# Tuning an antibody against a Campylobacter receiver domain

The starting design was an antibody Fv set against helices and loops of a response regulator receiver domain-containing protein from Campylobacter.

Target: MTARTSLWGGCMKKINVLIIDDDPVSLKLFELILERNPNVSRILKATNGLDGLSILEKRFDTNLIILDLNMPIMNGIEFLINIQTIKYLSTIPIIATSTDDTLKTAALEQGAYDFLLKPVHIKDVDEKVSDILNLIF

Starting design: VH: EVTLKESGPALVKPTQTLTLTCTFSGFSGLAAHIHVGWIRQPPGKALEWLANIFPNDRKDYNPSLKNRLTISKDTSKNQVVLTMTNMDPVDTATYYCARNSGPKSDVWGQGTMVTVSS VL: DIQMTQSPSSLSASVGDRVTITCLASEDVEKILAWYQQKPGKAPKLLIYAASILESGVPSRFSGSGSGTDYTLTISSLQPEDFATYYCQQLLFDPYTFGGGTKVEIK

In silico complex, binder last:
Amino acid sequence: MTARTSLWGGCMKKINVLIIDDDPVSLKLFELILERNPNVSRILKATNGLDGLSILEKRFDTNLIILDLNMPIMNGIEFLINIQTIKYLSTIPIIATSTDDTLKTAALEQGAYDFLLKPVHIKDVDEKVSDILNLIF
Amino acid sequence: EVTLKESGPALVKPTQTLTLTCTFSGFSGLAAHIHVGWIRQPPGKALEWLANIFPNDRKDYNPSLKNRLTISKDTSKNQVVLTMTNMDPVDTATYYCARNSGPKSDVWGQGTMVTVSS
Amino acid sequence: DIQMTQSPSSLSASVGDRVTITCLASEDVEKILAWYQQKPGKAPKLLIYAASILESGVPSRFSGSGSGTDYTLTISSLQPEDFATYYCQQLLFDPYTFGGGTKVEIK
């Protein structure tokens, strides 16, 4: 049967995700949700915007960033502003997250692709992954 | 599957303004997040980058052509438009639009040949 | 402006040969460099990005290497469908310049 070969032969579209969030509970939750998604290949994690940028400068195949807006060192809005100045990184879709939905407009104005209000659910994250797959592939 | 297609006139007279349209289809994401560039290739010659438009509406232009180029997008029509003023026979080329995905241009249109002659 | 110098401008090779094409940047491009294949009358096709990352669906006989100003595209065992013109492009700073191309012809 060729179904197993199809999974290895490239029929399944996969993305690499970076999660930037200083809250270990939030990081673990996103990791668990994304690990079960068959369209996710790699998950990397950073605890602030500056470490997130450092990872991106070394991992050129990142397809999606999940970005918490309230972080130390470099917060999410600062991250959005800074990544726009690095042209080869500025095309990576960013889904901003926060417990505060009043930050949604600011995040979208600074170039975030979309927004997720915490607490997130598996269904919501899976839907966003599907949106990104349709954008890229 | 995302696809791009160039459209515009095949023949332009010297001094006229060229208007090219890149139409993209096959995606369900937000059209405002499309990152597109224009590249041309004179017959038998190398590729030359012309302009990019970014998701945040930032625009980069080849400085050798900066005063002649304008790039814009119309997200309601899934289109990116390039205009190039004061066309000259040396501008005869195949014009491509391509999607930029970070450090790469991964989806290319088929190209449209534009001839500039009297 | 970052200038991209490709060499050789053309080469003749036989099926099965190892082919190496070089791209020299006038400044450090920090591995933000792509390689494209173009056949006559067709749009370019992306092969390699970020100097060494193989685009999905591209045969593993293609590989890229390099850092700083010196970059290389290698075809480990040339196939009949590999006869084409190859271009490098730096994507670090605008203008996003291409190399002059390398035409690979059958011997």

Residues are numbered sequentially along each chain. Every structure was computed, and each effect reflects a prediction model's assessment of the interface rather than a measurement.

The first heavy-chain loop met target Tyr113, Asn134 and Thr91, while the third hydrogen-bonded to target Thr91, Leu135 and Ile136. The light chain lay against target Phe60 and Tyr88. Between the chains, target Lys87 formed salt bridges with heavy-chain Asp60 and light-chain Asp94. Each variant was built on the best design so far, called the template.

Variant 1. According to the prediction, heavy-chain His33Phe with light-chain Glu30Tyr/Tyr96Asp bound worse than the template. His33 had rested against target Tyr113, while the two light-chain residues had grazed target Phe60 and Lys87, respectively. No reliable pose emerged to show which mutation was responsible.

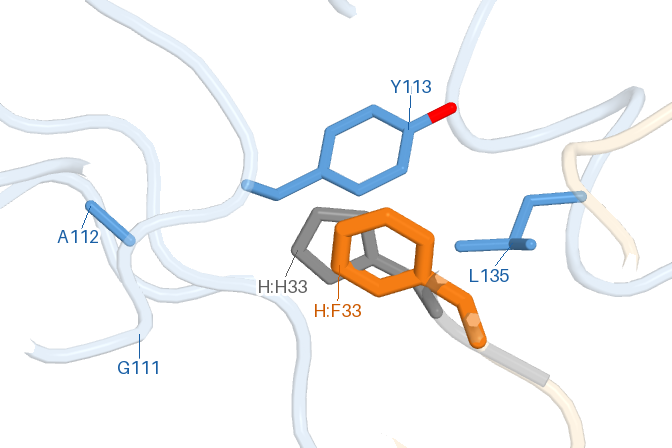
Heavy-chain His33Phe near target Tyr113 and Leu135, with the old side chain gray, the new one orange and target residues blue. In every panel, a dashed line is a polar contact in that particular model; some don't hold up in repeat predictions, and the text doesn't count them.

Variant 2. As a result of heavy-chain His33Met/Phe54Gln and light-chain Leu91Trp, predicted affinity fell. The heavy-chain mutations removed rings that had leaned on target Tyr113 and Lys87, and the tryptophan added bulk near target Tyr88. Lost packing is a plausible cause, though the new pose was uncertain.

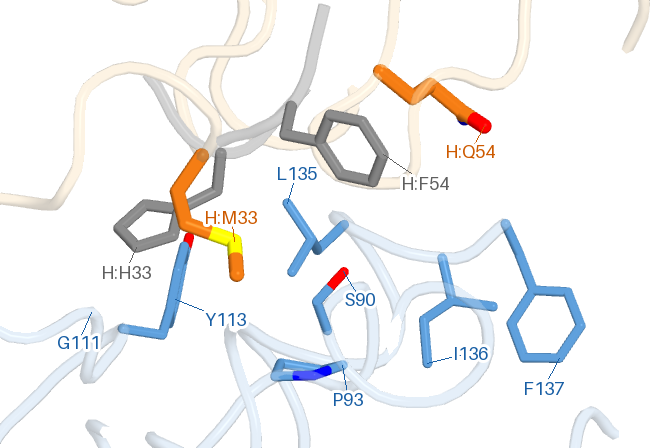
Heavy-chain His33Met/Phe54Gln with target Ser90, Tyr113 and Leu135.

Variant 3. The heavy-chain His35Leu/Pro103Gln variant was predicted to associate less readily than the template. His35 had packed against target Thr91, and Pro103 had brushed target Phe60 and Tyr88. Removing proline may have loosened the loop, but there was no dependable structure to check.

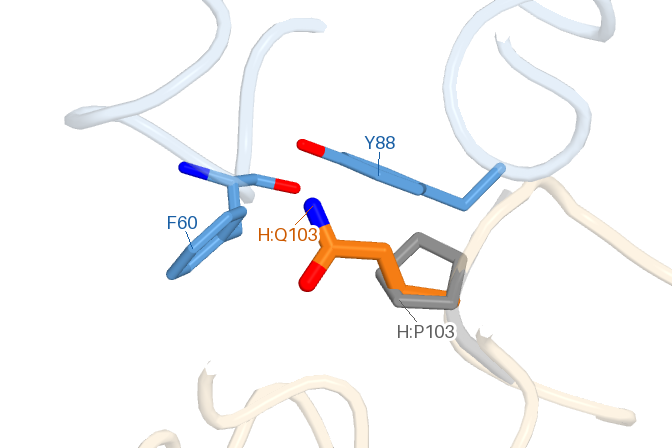
Heavy-chain Pro103Gln laid onto the template's pose, beside target Phe60 and Tyr88.

Variant 4. Heavy-chain Asp60Glu/Arg99Asn seemed to diminish modelled affinity. Asp60 had paired with target Lys87, and Arg99 had hydrogen-bonded to the backbone of target Leu135 and Ile136. Asparagine may be too short to do the same, although the variant's contacts remained unresolved.

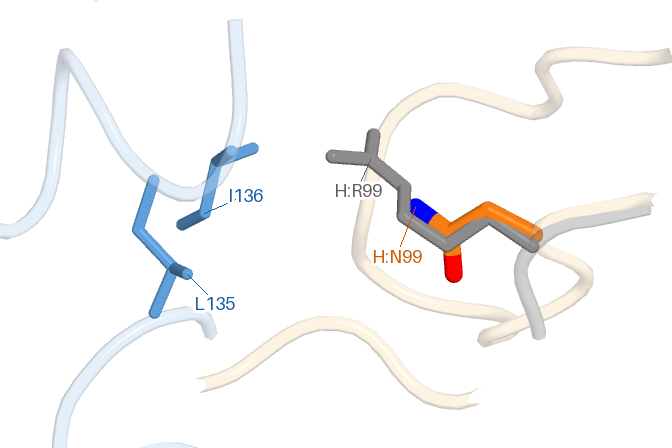
Heavy-chain Arg99Asn laid onto the template's pose, beside target Leu135 and Ile136.

Variant 5. Heavy-chain Leu30Asn/Asn100Leu with light-chain Leu92Tyr was predicted to bind worse than the template. Leu30 had contacted target Tyr113, Asn100 had skimmed target Thr91, and Leu92 had given target Tyr88 a nonpolar surface to rest on. The model could not place this variant with confidence, leaving the cause open.

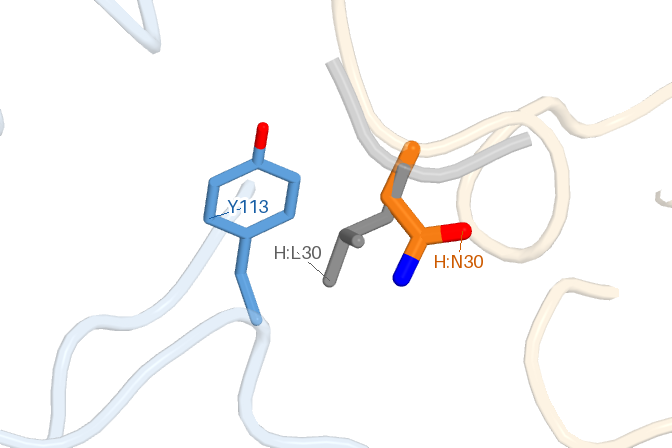
Heavy-chain Leu30Asn beside target Tyr113.

Variant 6. With heavy-chain Asp60Glu alone, computed affinity dropped. Glutamate keeps the charge that had paired with target Lys87 but is one methylene longer. The pose became unreliable, suggesting that the acid's reach mattered as well as its charge.

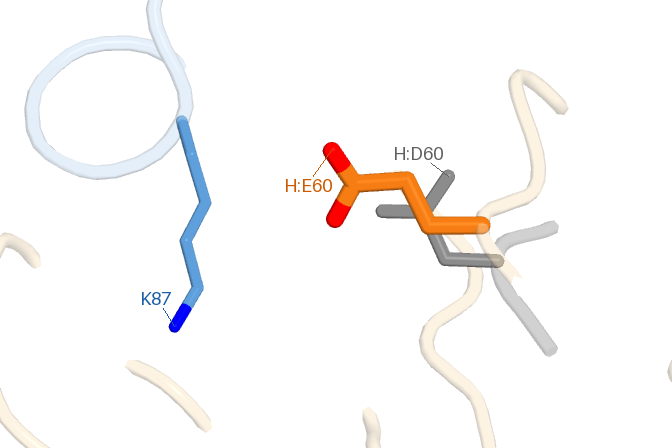
Heavy-chain Asp60Glu beside target Lys87.

Variant 7. Heavy-chain His33Met with light-chain Leu91Ile was expected to associate less readily than the template. Leu91 had only grazed target Tyr88, whereas His33 had packed against target Tyr113. No trustworthy pose resulted. All three variants replacing His33 had now fared worse, hinting that its polar ring suited the site, though it was never changed alone.

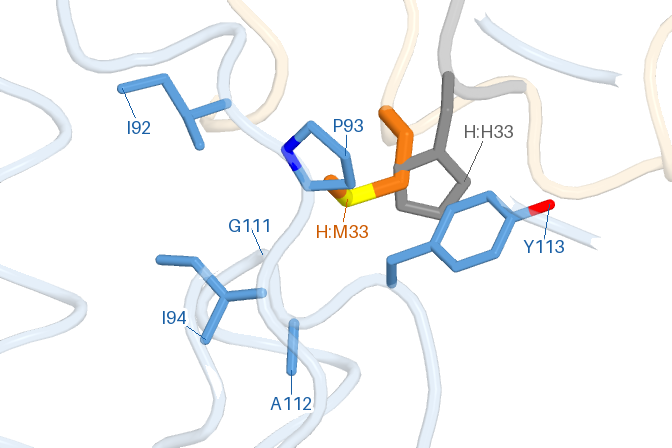
Heavy-chain His33Met with target Pro93, Gly111 and Tyr113.

Variant 8. Heavy-chain Leu30Asn seemed to enhance predicted affinity, and this variant replaced the starting design as the template. Like leucine, asparagine lay against target Tyr113 and hydrogen-bonded to it through its own backbone, so the contacts did not explain the gain. The setback in variant 5 therefore probably involved its other mutations.

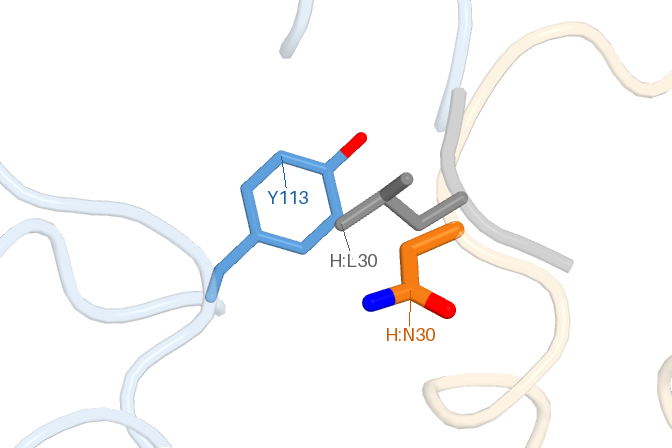
Heavy-chain Leu30Asn next to target Tyr113.

Variant 9. According to the prediction, heavy-chain Pro103Tyr with light-chain Tyr49His bound far worse than the template. Both original residues had lightly touched target Phe60, and no credible pose survived their replacement. Together with variant 3, this suggested a loop-shaping role for the proline, without isolating it.

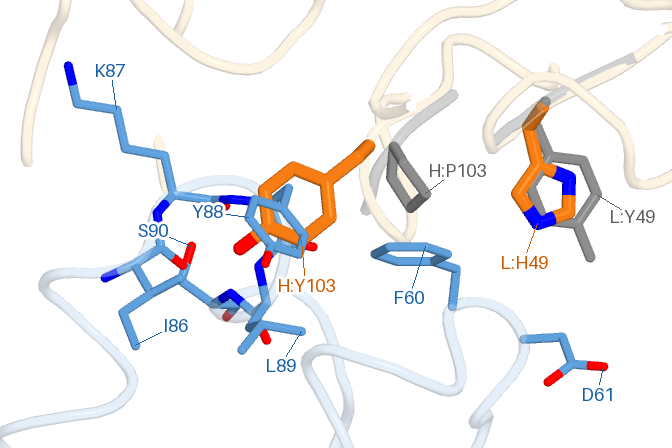
Heavy-chain Pro103Tyr and light-chain Tyr49His laid onto the template's pose, near target Phe60, Asp61 and Tyr88.

Variant 10. As a result of heavy-chain Asn56Lys/Ser101Leu and light-chain Phe93Tyr, predicted affinity rose, and all three entered the template. Asn56 had hydrogen-bonded to target Gln84, whereas the longer lysine reached the backbone of target Glu109. Leu101 made a backbone hydrogen bond to target Thr91, which serine had only brushed. Light-chain position 93 had no stable contact before or after, and heavy-chain Phe54 lost its packing against target Lys87. No single mutation could be credited.

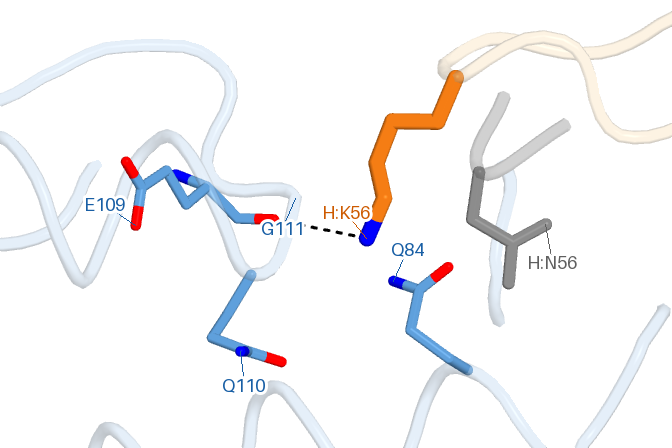
Heavy-chain Asn56Lys with target Gln84, Glu109, Gln110 and Gly111.

Variant 11. The heavy-chain Gly29Gln/Arg99Phe variant was predicted to associate far less readily than the template. Phenylalanine cannot supply arginine's side-chain hydrogen bonds to the backbone of target Leu135 and Ile136, and glutamine added bulk where glycine had skirted target Asn134 and Leu135. Either could have contributed, but the pose was too uncertain to tell.

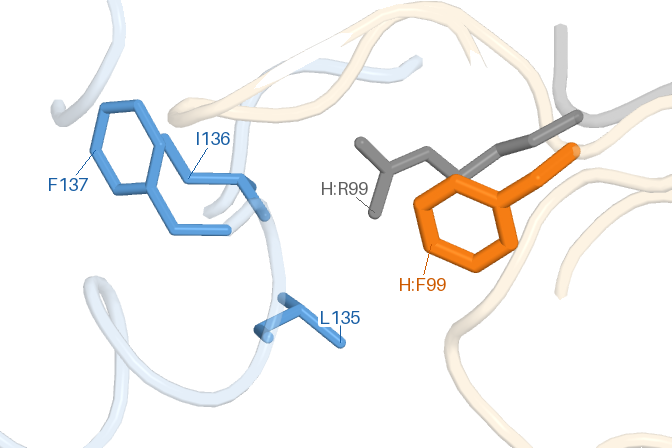
Heavy-chain Arg99Phe laid onto the template's pose, near target Leu135, Ile136 and Phe137.

Variant 12. Heavy-chain Leu101Ser with light-chain Tyr96Asp seemed to enhance computed affinity greatly, and both were kept. Where tyrosine had hardly reached target Lys87, Asp96 formed a salt bridge, while heavy-chain Asp60 lost its own. The restored Ser101 gave up the bond to target Thr91. Heavy-chain Phe54 settled back against target Lys87, and target Leu135 gained packing from heavy-chain Ile34 but lost its bond to heavy-chain Arg99. The new charge pair is a tempting explanation, but Tyr96Asp was not tested alone and had fared worse in different company in variant 1.

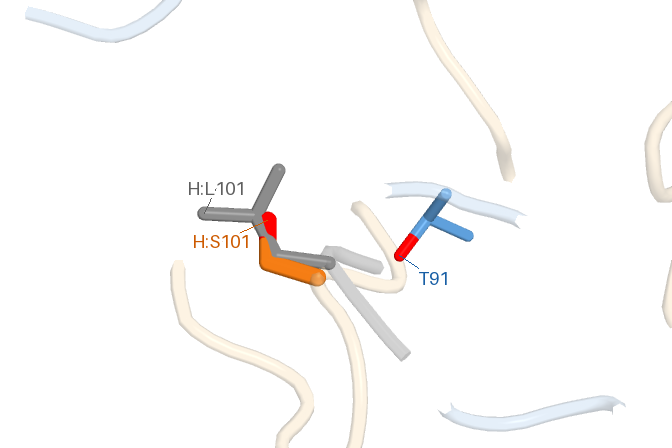
Heavy-chain Leu101Ser beside target Thr91.

Variant 13. The light-chain Tyr93Phe variant was predicted to bind about as well as the template, which stayed unchanged. Tyr93 had by now acquired a backbone hydrogen bond to target Lys87, which phenylalanine only grazed. Meanwhile, heavy-chain Val2 gained packing against target Phe137. The tyrosine hydroxyl appeared dispensable.

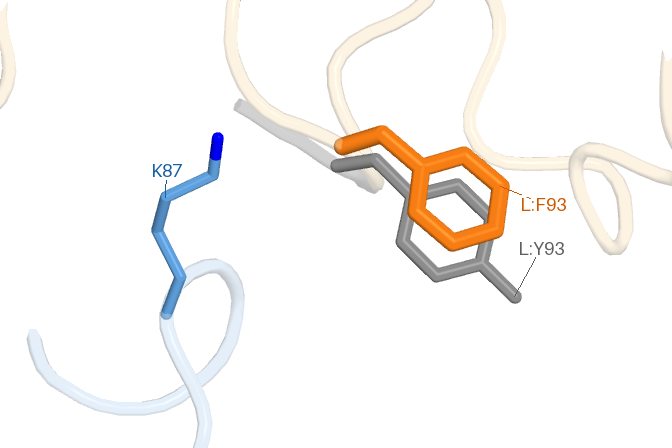
Light-chain Tyr93Phe beside target Lys87.

Variant 14. With heavy-chain Gly29Leu/His35Tyr, predicted affinity fell sharply. The antibody shifted: Tyr35 lay against target Lys87 where histidine had met target Thr91, and Leu29 lost glycine's faint touch on target Tyr113. Heavy-chain His33 left target Tyr113 and Leu135 for hydrogen bonds elsewhere, and heavy-chain Ser28 lost its backbone bond to target Asn134. The larger side chains may not have fitted the original arrangement.

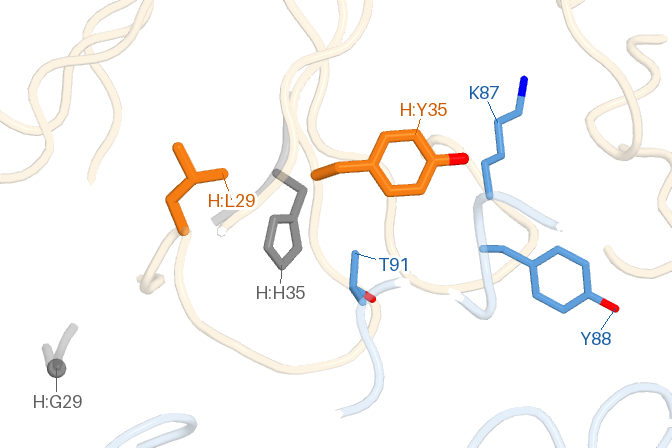
Heavy-chain Gly29Leu/His35Tyr with target Lys87, Tyr88 and Thr91, the template laid onto the variant's pose.

Variant 15. Heavy-chain Pro55Leu with light-chain Pro95Ser was expected to associate more readily, and became the template. Pro55 had rested on target Ser90, whereas leucine reached target Gly111. Ser95 made a backbone hydrogen bond to target Lys87, where proline had no lasting contact. Freeing either loop from proline may have helped, outweighing losses that included the salt bridge from light-chain Asp94 to target Lys87.

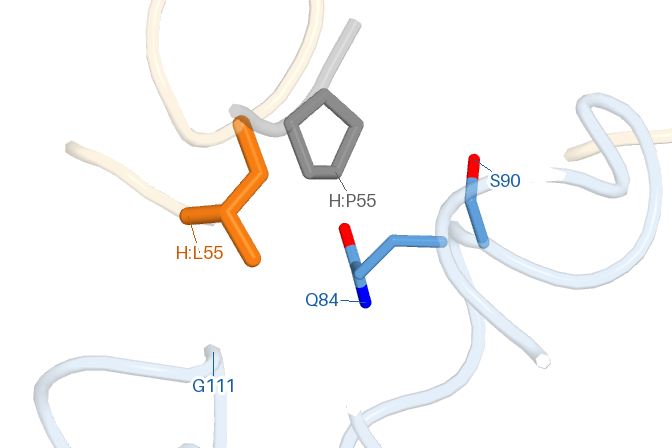
Heavy-chain Pro55Leu with target Gln84, Ser90 and Gly111.

Variant 16. Heavy-chain Gly29Ser with light-chain Tyr93Ser seemed to leave predicted affinity intact, and was not carried forward. Ser29 gained a hydrogen bond to target Tyr113 while heavy-chain Asn30 lost one, perhaps an even trade. Ser93 kept the backbone bond to target Lys87, which evidently needed no aromatic ring.

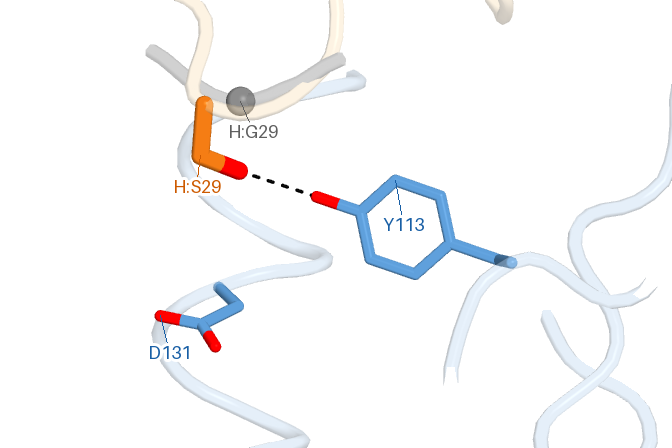
Heavy-chain Gly29Ser with target Tyr113 and Asp131.

The best design overall was variant 15, predicted to bind far better than the start and modelled with a confident interface. It carried heavy-chain Leu30Asn/Pro55Leu/Asn56Lys and light-chain Phe93Tyr/Pro95Ser/Tyr96Asp.

Final design: VH: EVTLKESGPALVKPTQTLTLTCTFSGFSGNAAHIHVGWIRQPPGKALEWLANIFLKDRKDYNPSLKNRLTISKDTSKNQVVLTMTNMDPVDTATYYCARNSGPKSDVWGQGTMVTVSS VL: DIQMTQSPSSLSASVGDRVTITCLASEDVEKILAWYQQKPGKAPKLLIYAASILESGVPSRFSGSGSGTDYTLTISSLQPEDFATYYCQQLLYDSDTFGGGTKVEIK

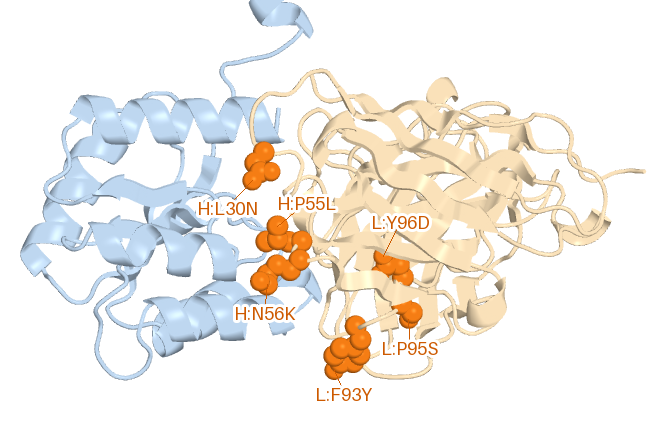
The final complex, with the target pale blue, the antibody pale orange and side chains that differ from the start as orange spheres.

For this target, the predictions favored surrounding its Lys87 with an acid at light-chain 96, backbone hydrogen bonds from light-chain 91, 93 and 95, and packing from heavy-chain Phe54 and Arg58. Light-chain 93 tolerated several side chains. Nonpolar light-chain Ile32, Ala50, Ile53 and Leu92 covered target Phe60 and Tyr88. On the heavy chain, the favored arrangement put asparagine at 30 and histidine at 33 against target Tyr113, histidine at 35 against target Thr91, leucine at 55 against target Gly111, and arginine at 99 within reach of the target's Ile136 backbone.

The predictions disfavored lengthening heavy-chain Asp60 in the starting design. With less certainty, because these mutations came in combinations, they also argued against bulk at heavy-chain 29 and against replacing heavy-chain His33, His35, Arg99 or Pro103.